# A nanobody against an auxin-binding protein

A histidine lay on a strand of the target, an auxin-binding protein from Noviherbaspirillum sedimenti, amid charged side chains and exposed leucines. A nanobody directed at this patch was mutated step by step, and each variant was compared with the baseline, the best design up to that point. All structures and mutational effects came from computer prediction, with nothing measured.

Target sequence: MQLQKIYSALAFLAVAGTSGCMSTPADLNLSLNRPTAQNKYVVKVHALADPIAINKMHAWEIQLKSPSGEPVPNARITVDGGMPQHLHGFPTQPKVTRELGDGRYLLEGMKFSMPGWWEIKLTIDSTIGTDKVTFNTLISQPATLARGGASAEKSF

Starting nanobody: QVQLQESGGGLVQPGGSLRLSCTASESISSLEMMGWYRQISGKERELVARINNTGSYIDYSDSVKGRFTITRDNTKNTVYLQMNSLKRGDTAVYYCNALIWRGGRVEDIWGQGTQVTVSS

A model of the two together, with the target as the first chain:
Amino acid sequence: MQLQKIYSALAFLAVAGTSGCMSTPADLNLSLNRPTAQNKYVVKVHALADPIAINKMHAWEIQLKSPSGEPVPNARITVDGGMPQHLHGFPTQPKVTRELGDGRYLLEGMKFSMPGWWEIKLTIDSTIGTDKVTFNTLISQPATLARGGASAEKSF
Amino acid sequence: QVQLQESGGGLVQPGGSLRLSCTASESISSLEMMGWYRQISGKERELVARINNTGSYIDYSDSVKGRFTITRDNTKNTVYLQMNSLKRGDTAVYYCNALIWRGGRVEDIWGQGTQVTVSS
Repeated sequence: MQLQKIYSALAFLAVAGTSGCMSTPADLNLSLNRPTAQNKYVVKVHALADPIAINKMHAWEIQLKSPSGEPVPNARITVDGGMPQHLHGFPTQPKVTRELGDGRYLLEGMKFSMPGWWEIKLTIDSTIGTDKVTFNTLISQPATLARGGASAEKSF
Repeated sequence: QVQLQESGGGLVQPGGSLRLSCTASESISSLEMMGWYRQISGKERELVARINNTGSYIDYSDSVKGRFTITRDNTKNTVYLQMNSLKRGDTAVYYCNALIWRGGRVEDIWGQGTQVTVSS
């Protein structure tokens, strides 16, 4: 009598890693209008593209005010960021390319290479002083366009 | 080249209303941000209101919030500014602006302006 199969039941649930399944922190602050870390500025940002498409380069606008609400001109703003859960930065080098007046600045060269949680980190330097702020964005995968109906002619 | 044509300016009494229109010479689907700026005599041009291509983002200057409404009709290539409860301080030349994405850079397009005068 062959007893070679006695322990066959033990081998089955191979160690299935939970790899690749990461969730966004539940309490993430998603406001795009925030004070800087030392309260030297109040900063508002928004994308100029709608929708924001994966791997599409686009621009953002930054509005920079003092805590009393006065526009802050002539600031140097540097941009950094990326995906904290994927340990990479932007696939591009986003930068402020011009001042639009009234404390507003044009940020060009933004690109999100994949869906998920992205940070946008600003370092701001002006006559008021140097300060920092981080914005969080959630970038969605666009839905697959279905063939049929009014949208059938816009297949990708 | 894209051209912007404003209309609807004029003379109005305090508390009155006007509606400005800005029509683009071609499809505005490439115009990611359109809006209105104004130049009060002796001052720099300042933002009044802006709206993105879908209307999901709208920005007003603090001085016009609650009184002015910006809307966009992409089928007519037109942006509107409804101005209610007008004050003497709203007297300015109003300029239509568009930001167009061209060649990997953002470019401004400006209209010629339309005069709004609030006076009794």

Numbering runs sequentially along each chain, without an antibody scheme.

## 1. Glu32 to Asn and Leu99 to Arg

Binder Glu32, in CDR1, grazed target Leu48 and Ala49, while Leu99, in CDR3, lightly touched the same leucine. Predicted affinity was lower with the pair of mutations, and no reliable pose emerged. A charge beside the target's leucine may have been unwelcome, but the two effects could not be separated.

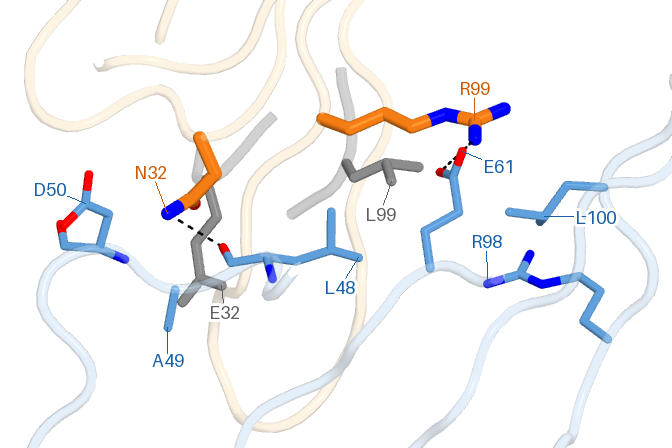
Glu32 to Asn and Leu99 to Arg near target Leu48 and Ala49, with old side chains gray, new ones orange and target residues blue. Throughout, dashed lines are the polar contacts of just the one model drawn; the description keeps to bonds found in a majority of the models.

## 2. Val106 to Lys

Val106, in CDR3, rested against target Leu106, and its backbone hydrogen-bonded to target Glu108. The calculation disfavored lysine and could not place the variant with confidence. A long, charged side chain probably suited the leucine less well than a compact, nonpolar one.

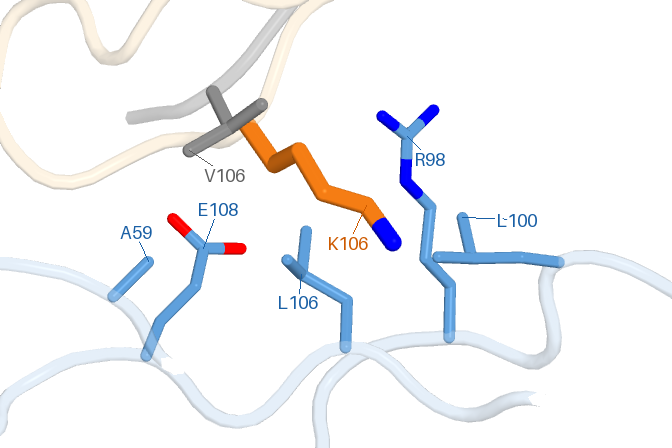
Val106 to Lys, overlaid on the baseline pose, near target Arg98, Leu106 and Glu108.

## 3. Thr54 to Asn and Tyr57 to Phe

In CDR2, Thr54 lay against target Asp50 and Tyr57 against target His46, each hydrogen-bonding to its partner. This variant was a poorer predicted binder, with an uncertain pose. Both mutations removed a hydroxyl group, so either could have cost a useful bond.

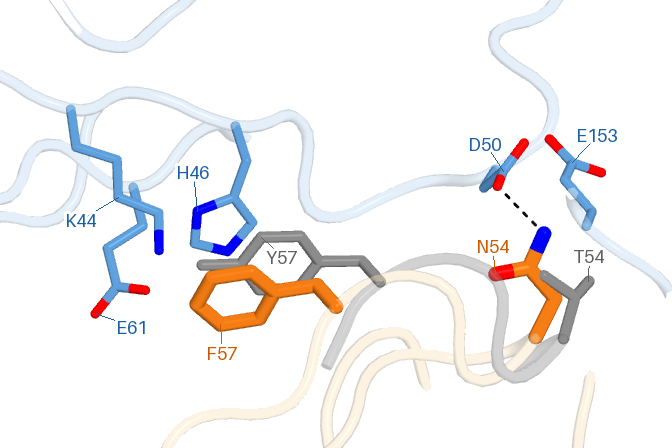
Thr54 to Asn and Tyr57 to Phe near target Asp50 and His46.

## 4. Arg50 to His

Arg50, in CDR2, formed a salt bridge with target Glu61, although it also lay near the positive target Arg104. Histidine was expected to hurt, and gave no dependable pose. Shorter and mostly neutral, it probably could not maintain the bridge.

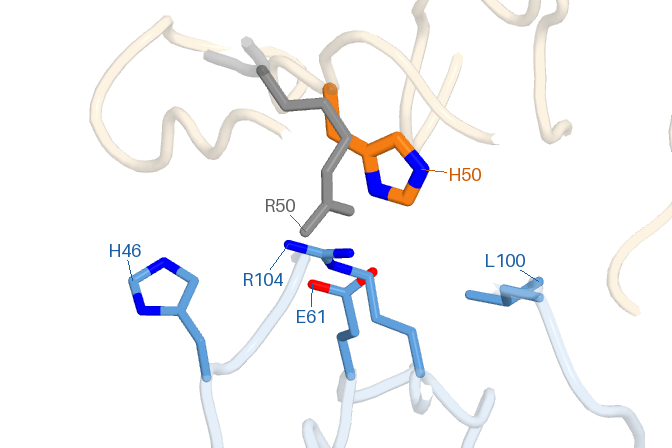
Arg50 to His near target Glu61 and Arg104.

## 5. Arg50 to Glu and Asp108 to Lys

These mutations reversed the binder's charges in two salt bridges, Arg50 with target Glu61 and CDR3 Asp108 with target Arg98. Predicted affinity fell, and the pose was unresolved. Either reversal could have turned attraction into repulsion.

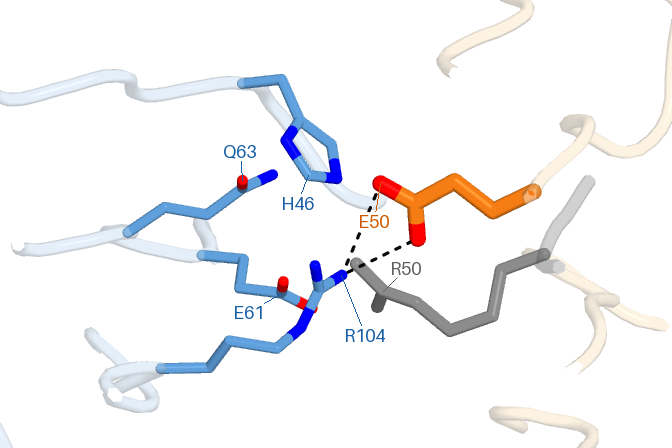
Arg50 to Glu near target Glu61 and Arg104.

## 6. Glu32 to Asn and Met33 to Glu

In CDR1, Glu32 brushed target Leu48 and Ala49, and Met33 packed against that leucine. The calculation favored this combination, which became the baseline.

Glu33 kept the Leu48 contact and also lay against target His46, hydrogen-bonding to it. Asn32 only skimmed Leu48. The new bond may have outweighed both Glu33's proximity to the negative target Glu61 and the loss of binder Asp108's bridge to target Arg98. Neither mutation was tested alone, however.

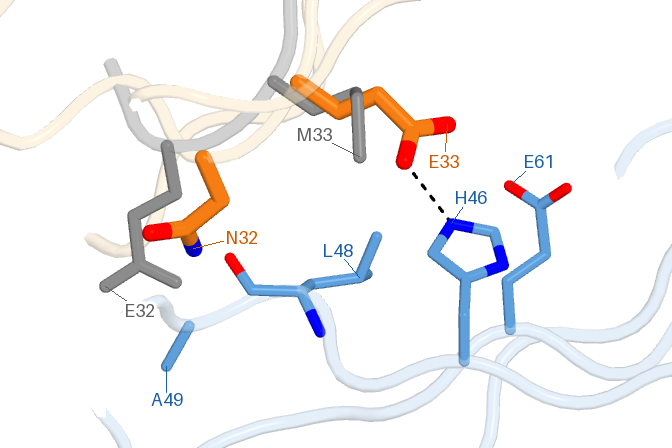
Glu32 to Asn and Met33 to Glu near target His46, Leu48 and Glu61.

## 7. Asp59 to Lys and Arg105 to Asn

Asp59, in CDR2, made a salt bridge with target Lys44 and a hydrogen bond with target Gln63. Arg105, in CDR3, sat near the like-charged target Arg98. Predicted affinity was much lower, and no trustworthy pose was found. Setting lysine opposite lysine may have overwhelmed any relief from removing the arginine.

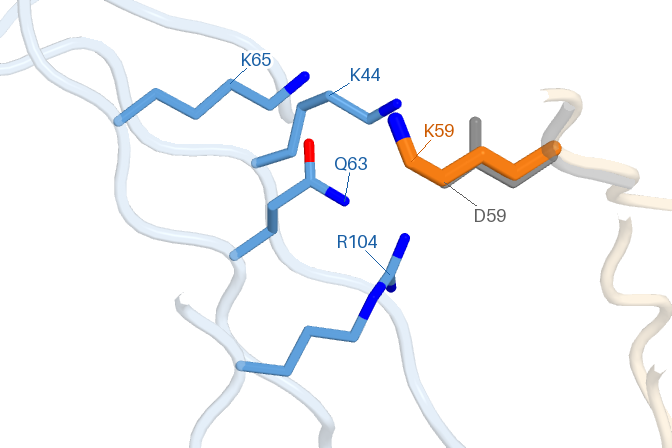
Asp59 to Lys, overlaid on the baseline pose, near target Lys44 and Gln63.

## 8. Asp59 to Ser

Here the partner of target Lys44 and Gln63 was changed alone, to a small, neutral residue. The result was a far poorer predicted binder with no settled pose. Since serine introduced no repulsion, the aspartate's own interactions seemed to matter.

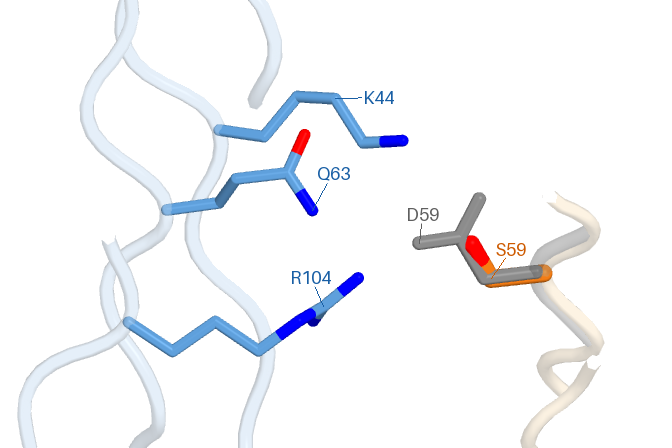
Asp59 to Ser, overlaid on the baseline pose, near target Lys44 and Gln63.

## 9. Asn52 to Gln

In this baseline, CDR2 Asn52 made only glancing contact with target Asp50. Lengthening it was strongly disfavored by the calculation. Gln52 gained a hydrogen bond to the backbone of target Ala47, so the contacts did not explain the decline.

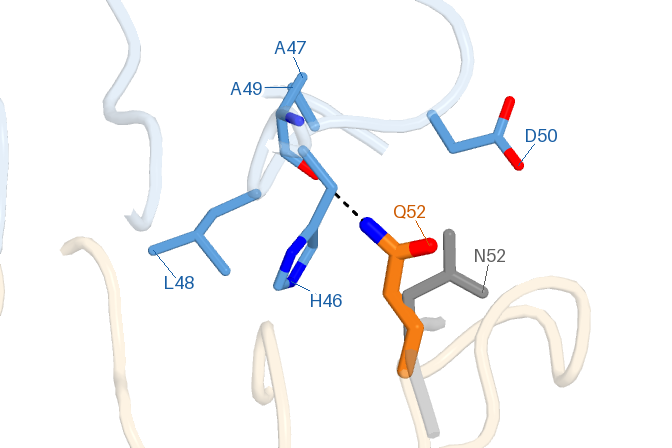
Asn52 to Gln near target Ala47 and Asp50.

## 10. Glu33 to Gln and Ser56 to Glu

Binder Glu33 hydrogen-bonded to target His46 and lay against Leu48, while Ser56, in CDR2, hydrogen-bonded to target Asp50. Together the mutations were expected to hurt considerably, and the pose became unreliable. Glu56 may have been repelled by the aspartate, and neutralizing position 33 may also have contributed.

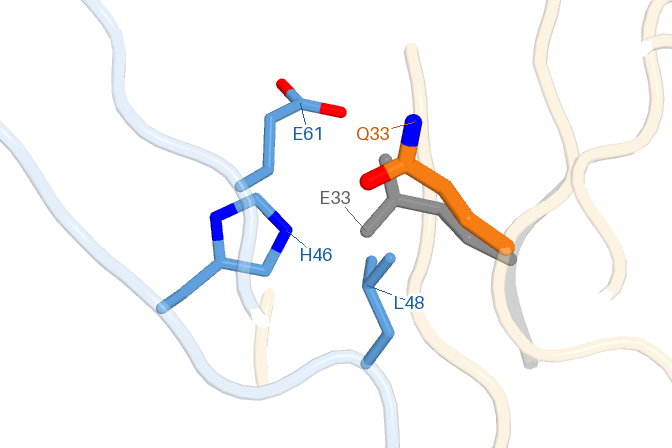
Glu33 to Gln, overlaid on the baseline pose, near target His46, Leu48 and Glu61.

## 11. Asn32 to Asp and Glu33 to His

Binder Asn32 grazed target Leu48, and Glu33 engaged both that leucine and His46. Predicted affinity dropped sharply, with no convincing pose. Histidine may have been a poor substitute as a partner for His46, although the restored negative charge at position 32 was another possible cause.

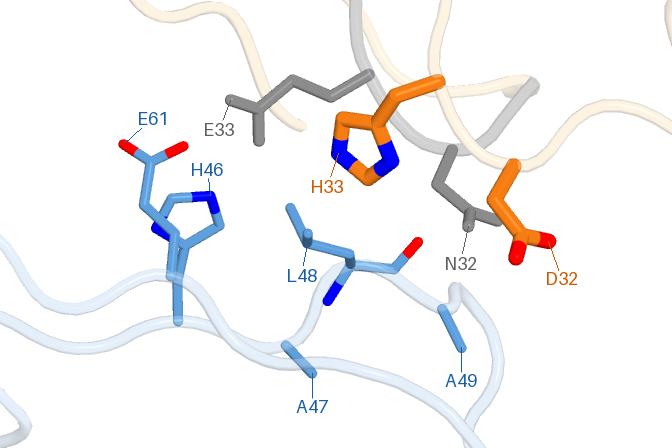
Asn32 to Asp and Glu33 to His near target His46 and Leu48.

## 12. Trp101 to Leu

Trp101, in CDR3, lay across target Met57, His58 and Ala59. Leucine gave a better predicted binder and was carried forward.

It retained the His58 and Ala59 contacts and exchanged Met57 for Ala49. Binder Gly104 also gained a backbone hydrogen bond to target Gly109. The smaller hydrophobic side chain perhaps let CDR3 settle more closely.

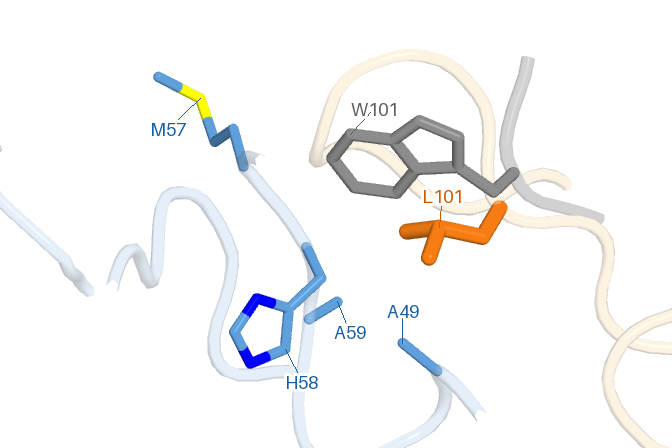
Trp101 to Leu near target Ala49, Met57, His58 and Ala59.

## 13. Leu31 to Phe

Leu31, in CDR1, had no consistent contact with the target. With phenylalanine, predicted affinity was much higher, and this variant became the baseline.

Phe31 made no lasting contact either, but the pose shifted. Framework Arg45 gained a salt bridge to target Asp102. Binder Arg50 moved away from target Arg104, lay against His46 and hydrogen-bonded to Gln63. Hydrogen bonds from the binder's Leu47 backbone to target Asp102, and from its Asn52 to target Asp50, disappeared. The effect was probably indirect, perhaps through the shape of CDR1.

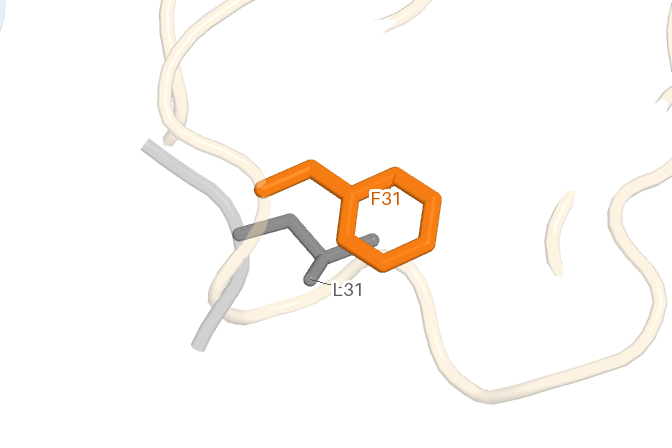
Leu31 to Phe, with no target residue close enough to be drawn.

## 14. Ser56 to Gly and Tyr57 to Ser

Binder Ser56 hydrogen-bonded to target Asp50, while Tyr57 both packed against and hydrogen-bonded to target His46. The calculation heavily disfavored shrinking the pair.

Neither replacement kept a stable target contact, and the pose moved. Binder Leu47 and Asn52 regained their hydrogen bonds, and Arg50 made one to His46. However, Arg45 lost its bridge to target Asp102, and Arg50 lost target Glu61 and Gln63. One or both original side chains apparently helped hold the orientation.

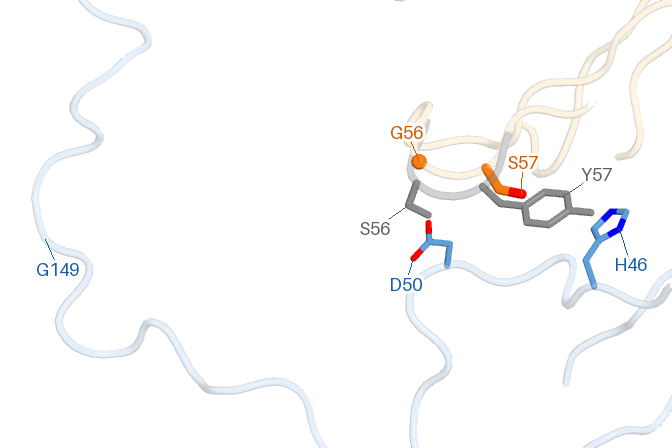
Ser56 to Gly and Tyr57 to Ser near target Asp50 and His46.

## 15. Asn97 to Trp

Asn97, at the base of CDR3, just reached target Arg104. Tryptophan was expected to hurt greatly.

The large ring made only marginal contact with that arginine. Binder Tyr37 gained a hydrogen bond to Arg104, but Asp108 lost a salt bridge to it. Binder Arg50 drew near Arg104 again and lost its packing against His46, while Arg45 lost its bridge to target Asp102. The bulk probably disturbed its neighbors.

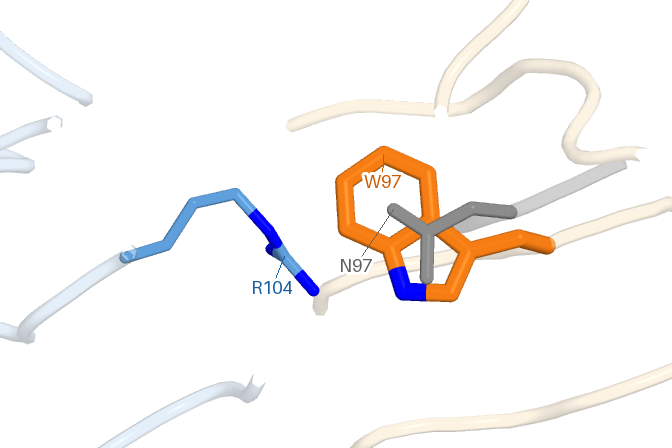
Asn97 to Trp beside target Arg104.

## What the target favored

The best design was variant 13, carrying Leu31 to Phe, Glu32 to Asn, Met33 to Glu and Trp101 to Leu. It was a far better predicted binder than the start, with a confidently modelled interface.

Final nanobody: QVQLQESGGGLVQPGGSLRLSCTASESISSFNEMGWYRQISGKERELVARINNTGSYIDYSDSVKGRFTITRDNTKNTVYLQMNSLKRGDTAVYYCNALILRGGRVEDIWGQGTQVTVSS

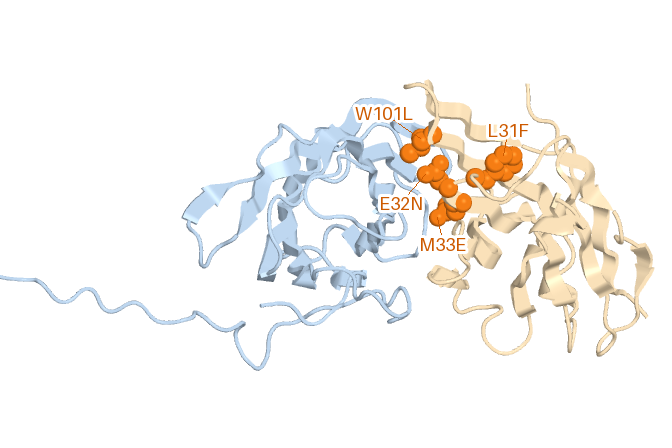
The final complex, with the target pale blue, the binder pale orange and the mutated side chains as orange spheres.

The predictions favored complementary charges, most clearly binder Asp59 opposite target Lys44 and binder Arg50 opposite target Glu61. The final model also paired binder Arg45 with target Asp102, and binder Asp108 with target Arg104.

Target His46 was met by the hydrogen-bonding Glu33 and Tyr57, and target Asp50 by the small hydroxyl side chains of Thr54 and Ser56. These binder positions were only tested in paired mutations, so their individual value remained uncertain.

Around target Leu48, Leu100 and Leu106, the calculations favored aliphatic side chains, supplied by binder Leu99, Leu101 and Val106. Phenylalanine was preferred at binder position 31, apparently for an indirect reason.

The predictions argued against removing the binder's charges at positions 50 and 59, putting a positive charge on the leucine patch, shrinking positions 56 and 57 together, or enlarging Asn52 or Asn97.